Substitutions in a minibinder against a phosphoglycerate mutase family protein

The surface this binder covered was made mostly of loops, with a cluster of arginines, histidines and a lysine flanked by a tryptophan and a phenylalanine. It belongs to a phosphoglycerate mutase family protein from an uncultured Flavobacterium species, and the binder was a helical protein of 91 residues. Nothing was measured in a lab: every structure and every outcome here was a computed prediction.

Target sequence: MIITLIRHAKSTWKEGVKDHDRSLSSRGVKDANLVFADVSSFLTPSSIILSSTSNRTTQTAKIFSELNRVQFDSIRFKKELYTFNTIELEKVIKKNNVENLIIFGHNNAITDFVNKYGDYYIANVPTCGVVIIQFEELDTFSTKKGVIIKTIFPRDLK

Starting binder sequence: DPEENLPDEYLDSPEYVALEQRQQKKSFKLGYKAAKAEYFGKDKLAKKLKKKAKKLLKKYGVNAADNKESFLAGYSSYQQEAKEAKAAKKQ

Each round made substitutions in the parent sequence, meaning the best binder found up to that point.

1. The first round put glutamate in place of Asp8 and tyrosine in place of Lys68. Asp8, in the binder's first helix, had formed a salt bridge with target Arg27, while Lys68, in its fourth, had rested against target Trp13. The variant was predicted to be far less able to bind, and was dropped. It could not be placed on the target reliably, so there were no contacts to explain why.

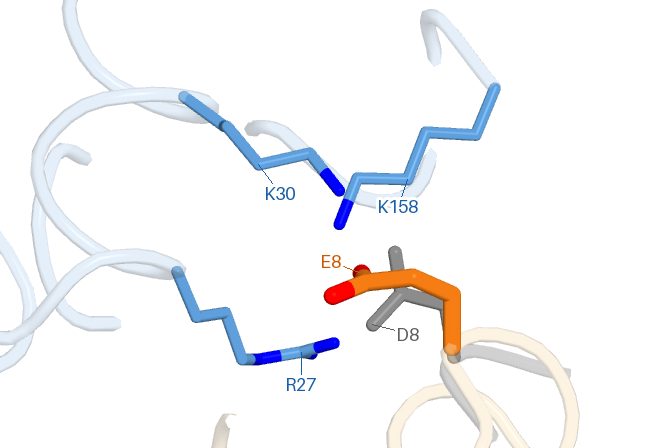
Glutamate (orange) in place of binder Asp8 (gray), laid onto the parent's pose, with target Arg27, Lys30 and Lys158 in blue. Here and below, any dashes link polar atoms that lie close in one sampled model; some don't hold up in repeat predictions, and the text doesn't count them.

2. Tyrosine in place of Lys68, next to target Trp13, came again with proline in place of Val62, a loop residue that had grazed target Lys10. The pair appeared to impair predicted binding severely and was discarded. Again no dependable pose emerged. Proline can restrict a loop's backbone, but neither substitution was tested alone.

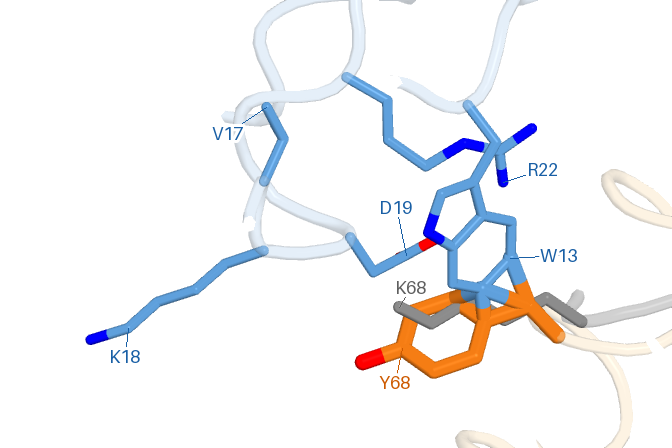
Tyrosine in place of binder Lys68, with target Trp13, Asp19 and Arg22.

3. Next came isoleucine in place of Gln24, glutamine in place of Lys42, and tyrosine in place of Lys68. Binder Gln24, in the second helix, and Lys42, in a loop, had made no lasting contact, whereas Lys68 had touched target Trp13. Carrying all three, the binder was predicted to bind better, and it became the parent sequence. Its Tyr68 met both Trp13 and Asp19 of the target, a plausible setting for an aromatic ring with a polar tip. A like-charge pairing of binder Lys83 with target Lys91 also disappeared. Still, the same tyrosine had been in two failed variants, so it could not take the credit alone.

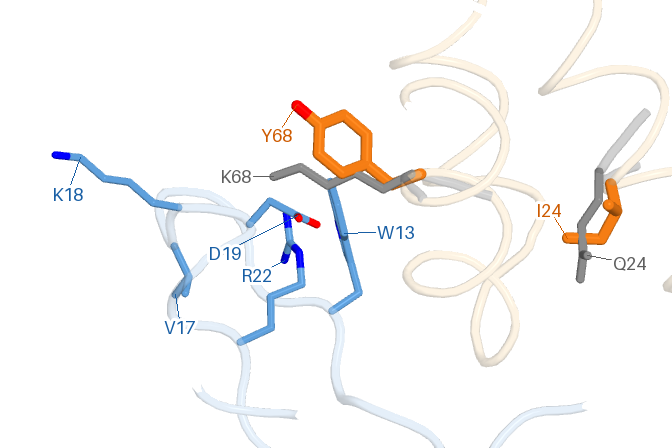
Tyrosine in place of binder Lys68 and isoleucine in place of Gln24, with target Trp13, Asp19 and Arg22.

4. This round put aspartate in place of Glu4, a loop residue hydrogen bonded to target Ser26, and glutamate in place of Asp8, the partner of target Arg27. With both present, predicted binding was about the same, and the parent sequence stayed. Binder Asp4 lost its hold on the serine, but Glu8 kept the salt bridge and binder Glu20 gained one with target Arg155, so gains and losses may have cancelled. Glutamate at position 8 was thus tolerated here, leaving the first round unexplained.

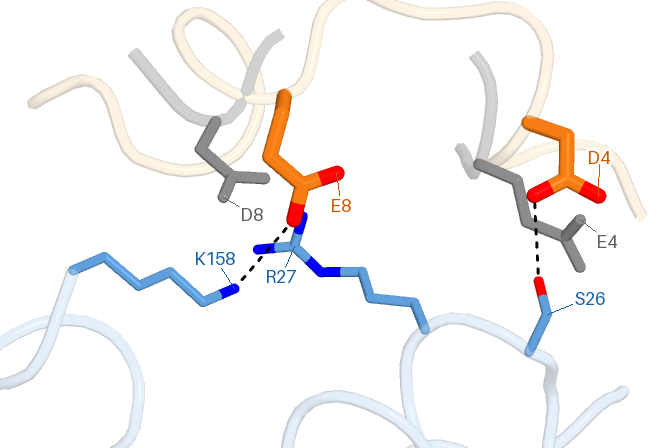
Glutamate in place of binder Asp8 and aspartate in place of Glu4, with target Ser26, Arg27 and Lys158.

5. The substitutions were aspartate in place of Asn63, tryptophan in place of Leu72, and isoleucine in place of Glu84. Binder Leu72, in the fourth helix, had sat against target Asp19 and Phe84, while Asn63 and Glu84 had only brushed target Lys10 and Ile87, respectively. The variant showed poorer predicted binding and was set aside. Its Asp63 gained a salt bridge with target Lys10, but the tryptophan kept only the phenylalanine contact, the isoleucine had no steady partner, and the pose shifted. The large indole may not have fitted the leucine's space.

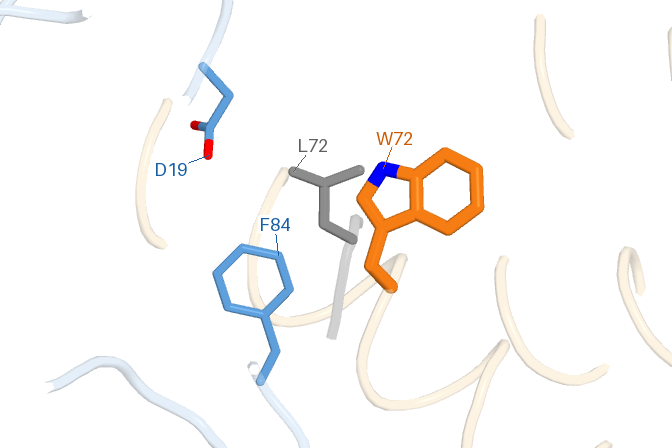
Tryptophan in place of binder Leu72, with target Asp19 and Phe84.

6. Aspartate in place of Leu11 was paired with tyrosine in place of Glu69. Binder Leu11 had leaned on target Arg27. Glu69 had reached from the binder's fourth helix into the target's basic cluster, forming salt bridges with Arg7 and Arg56 and hydrogen bonds with His8 and His106, and touching Phe84. The pair appeared to impair predicted binding greatly and was rejected. No reliable pose remained. Losing a carboxylate with so many partners was a likely cause, although losing the leucine could also have mattered.

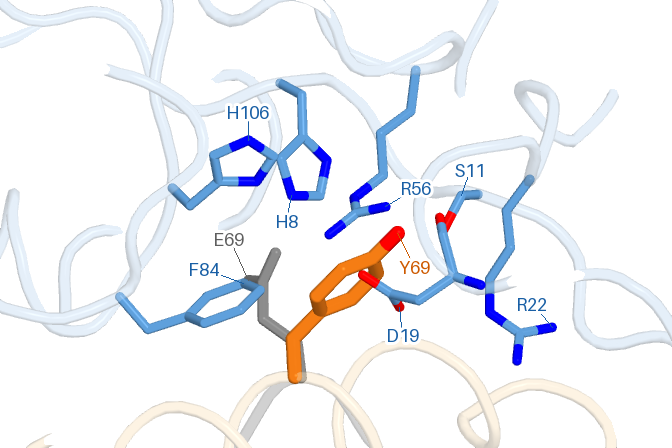
Tyrosine in place of binder Glu69, laid onto the parent's pose, with target His8, Arg56, Phe84 and His106.

7. Isoleucine in place of Ala64 and glycine in place of Ala65 changed two fourth-helix residues that had lain against target Trp13. Carrying these, the binder was expected to bind worse than the parent sequence, which was retained. Neither new residue held a steady contact. Alanine favors a helix more than branched isoleucine or flexible glycine does, so this turn may have become a poorer seat for the tryptophan.

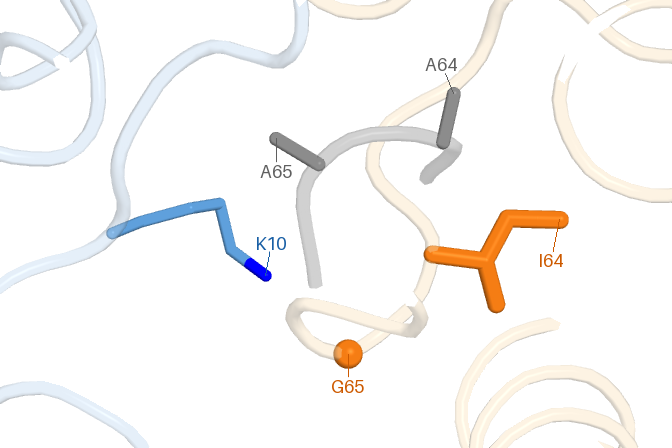
Glycine in place of binder Ala65 and isoleucine in place of Ala64, with the old binder laid onto the new pose beside target Lys10.

8. Lysine went in place of Val62, which had skimmed target Lys10, and phenylalanine in place of Ala73, a fourth-helix neighbor of target Phe84. With these present, modelled binding was weaker, and neither was kept. The lysine still only skimmed its target counterpart. The new ring touched target Phe84 and Asn108, but binder Glu3 and Glu4 lost packing near the start of the chain. The added bulk may have nudged the binder, and the two positive charges may have repelled.

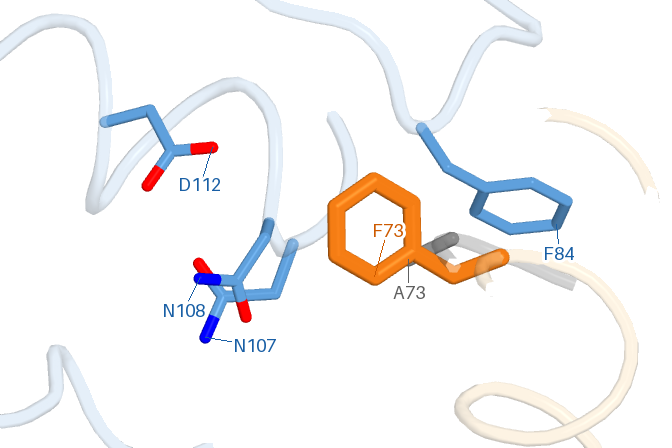
Phenylalanine in place of binder Ala73, with target Phe84, Asn107 and Asn108.

9. This round put glutamate in place of Ala65 and serine in place of Ala73, whose methyl groups had touched target Trp13 and Phe84, respectively. The variant showed much poorer predicted binding and was dropped. Yet the glutamate formed salt bridges with target Arg22 and Arg56 and hydrogen bonds with Ser11, and the serine bonded to the backbone of target Phe84 and Asn108. Meanwhile binder Glu3 and Leu11 lost their packing against target Arg27. Burying polar groups means stripping away their water, which may have cost more than the new bonds repaid.

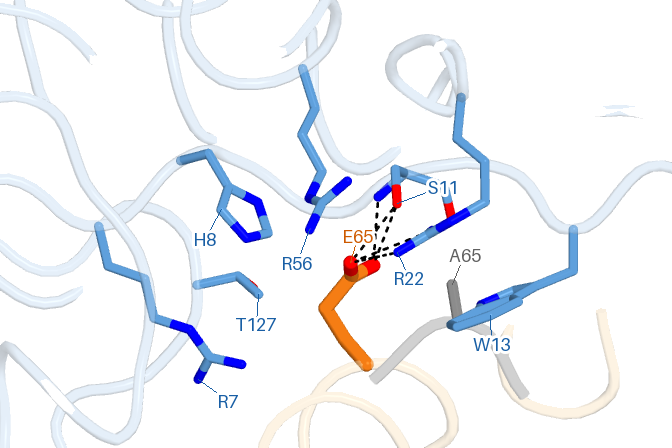
Glutamate in place of binder Ala65, with target His8, Ser11, Arg22 and Arg56.

10. Isoleucine in place of Leu72 came with glycine in place of Ala73. Both old residues had contacted target Phe84, and the leucine had also reached target Asp19. The variant was predicted to be far less able to bind, so the parent sequence stood. The isoleucine missed the aspartate, and the glycine made only glancing contacts. Since leucine and isoleucine are isomers, shape may have counted here as well as hydrophobicity, though glycine could also have loosened the helix.

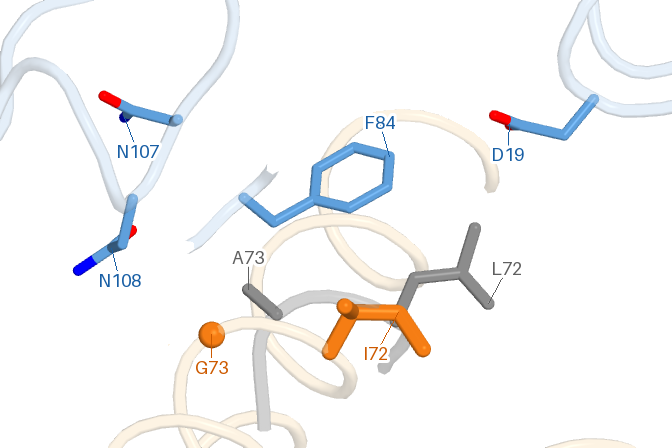
Isoleucine in place of binder Leu72 and glycine in place of Ala73, with target Asp19, Phe84 and Asn108.

11. Methionine went in place of Glu3, isoleucine in place of Leu57, and histidine in place of Glu69. Binder Glu3 had paired with target Lys10 and touched Arg27. Binder Leu57, in the third helix, had lain on target Trp13, and Glu69 had engaged the basic cluster. Together the substitutions appeared to impair computed binding sharply, and none was kept. The methionine and isoleucine made no steady contact. The histidine bonded to target Asp19 but formed neither arginine salt bridge, as would be expected of a side chain without negative charge. Any of these losses could have contributed.

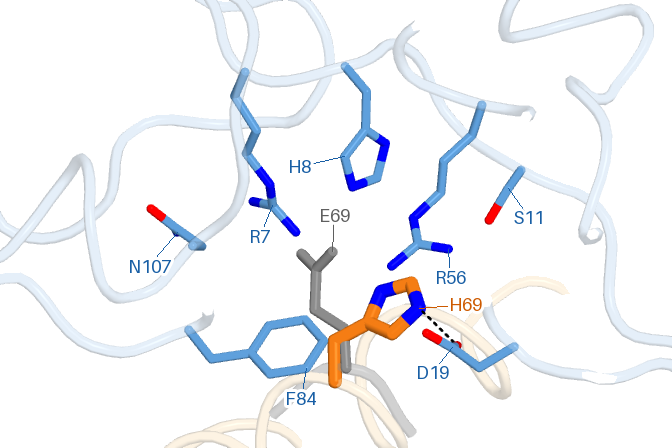
Histidine in place of binder Glu69, with target Arg7, Asp19, Arg56 and Phe84.

12. Aspartate in place of Glu4, the hydrogen-bond partner of target Ser26, was combined with histidine in place of Ser27, a second-helix residue with no steady contact. Carrying both, the binder was predicted to bind better and became the parent sequence. This time Asp4 kept the hydrogen bond, while His27 found no partner. Binder Asp1 and Glu3 picked up target Ser25, and binder Leu11 gained a backbone hydrogen bond with target Arg155. The start of the chain may have settled more snugly, but which substitution was responsible remained unclear.

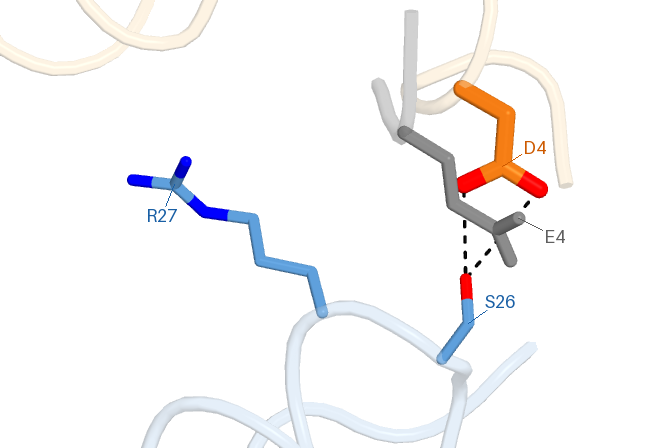
Aspartate in place of binder Glu4, with target Ser26 and Arg27.

13. Next were isoleucine in place of Lys58, a third-helix residue just within reach of target Glu15, and leucine in place of Ala65, which now sat against target Ser11. With these present, predicted binding was far weaker, and the variant was discarded. The isoleucine remained marginal, and the leucine added a contact with target Arg56. Further along the fourth helix, binder Leu72 lost target Asp19 and binder Gln80 lost target Asn85, suggesting that the larger side chain had displaced the helix.

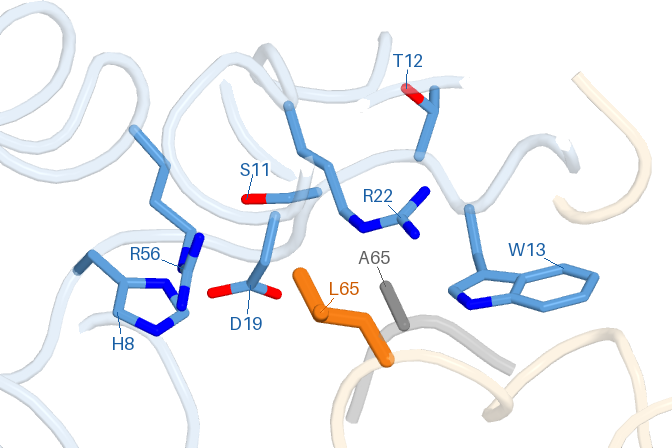
Leucine in place of binder Ala65, with target Ser11, Trp13, Arg22 and Arg56.

14. This round put glutamate in place of Asp1, serine in place of Ala65, and lysine in place of Leu72. On the target, the aspartate had contacted Ser25 and the backbone of Ser26, the alanine Ser11, and the leucine Asp19 and Phe84. The variant showed much poorer modelled binding and was not kept. The glutamate moved to target Thr12, and the serine bonded to the backbone of target Ser11. The lysine touched target Phe84 but formed no salt bridge with Asp19. Binder Leu57 also left target Trp13, so lost packing probably outweighed the new bond.

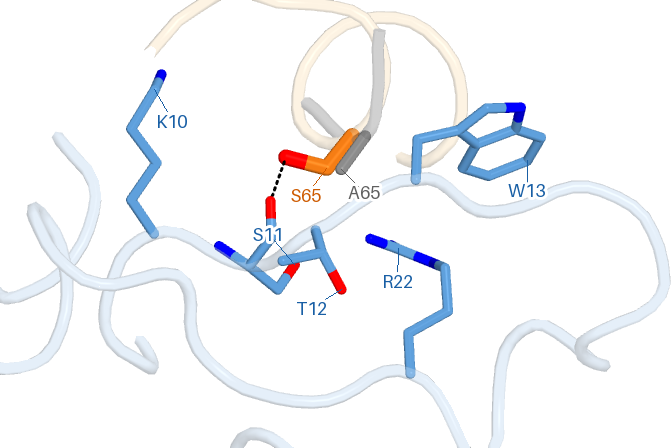
Serine in place of binder Ala65, with target Ser11, Thr12 and Trp13.

15. Aspartate went in place of Lys26, in the second helix, and leucine in place of Ala53, in the third. Neither old residue had held a steady contact with the target. The variant was predicted to be better able to bind and became the parent sequence. The new residues had no target partners either, and some polar contacts with target Arg155 and Lys10 were lost, so the contacts did not explain the gain.

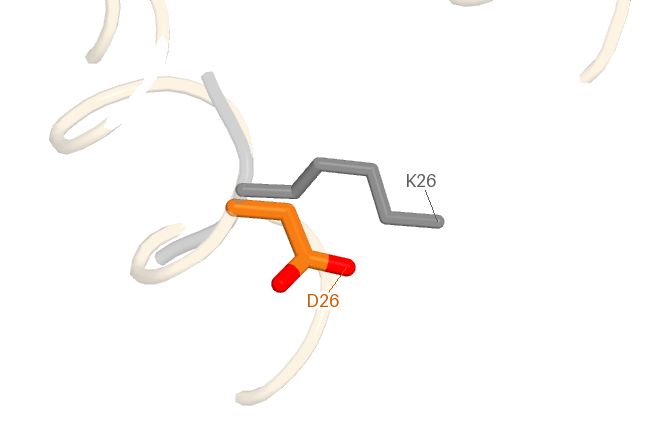
Aspartate in place of binder Lys26, with no target residue near enough to draw.

The best design was the one from round 15, predicted to bind far better than the start and modelled with a confident interface. It carried Ile24, Gln42 and Tyr68 from round 3, Asp4 and His27 from round 12, and Asp26 and Leu53 from round 15.

Final binder sequence: DPEDNLPDEYLDSPEYVALEQRQIKDHFKLGYKAAKAEYFGQDKLAKKLKKKLKKLLKKYGVNAADNYESFLAGYSSYQQEAKEAKAAKKQ

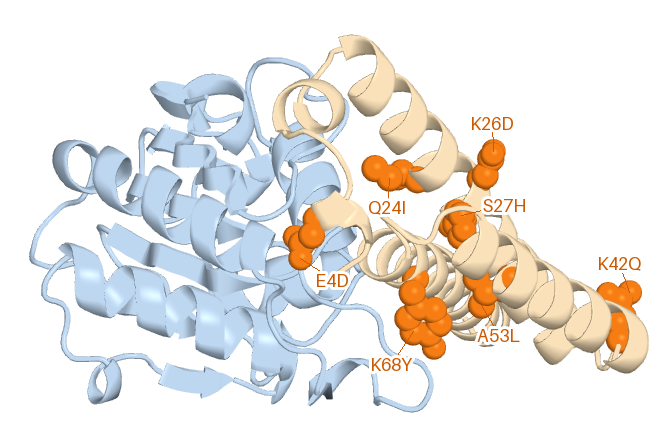
The final complex, with the target pale blue, the binder pale orange, and side chains that differ from the start as orange spheres.

For this target, the predictions favored a helix that set acidic side chains into the basic cluster and packed closely on either side. Binder Glu69 paired with target Arg7 and Arg56, and binder Asp66 with target Arg7 and Lys10. Binder Leu57, Ala64, Ala65 and Tyr68 gave target Trp13 a largely nonpolar seat, binder Leu72 spanned target Asp19 and Phe84, and binder Gln80 lay against target Asn85 and Ile87. In a second patch, the binder's acidic Asp8, Asp12 and Glu20, helped by Leu11 and Val17, met the target's Arg27, Arg155 and Lys158.

The predictions favored keeping glutamate at binder position 69, leucine at 72, and alanine at 65 and 73. Every variant that changed one of these fared worse, although each carried other substitutions too. They argued against removing that central charge, or putting bulky, polar or glycine residues in place of those alanines, even when new contacts appeared. The predicted gains all left those four positions intact and included substitutions away from the contact surface.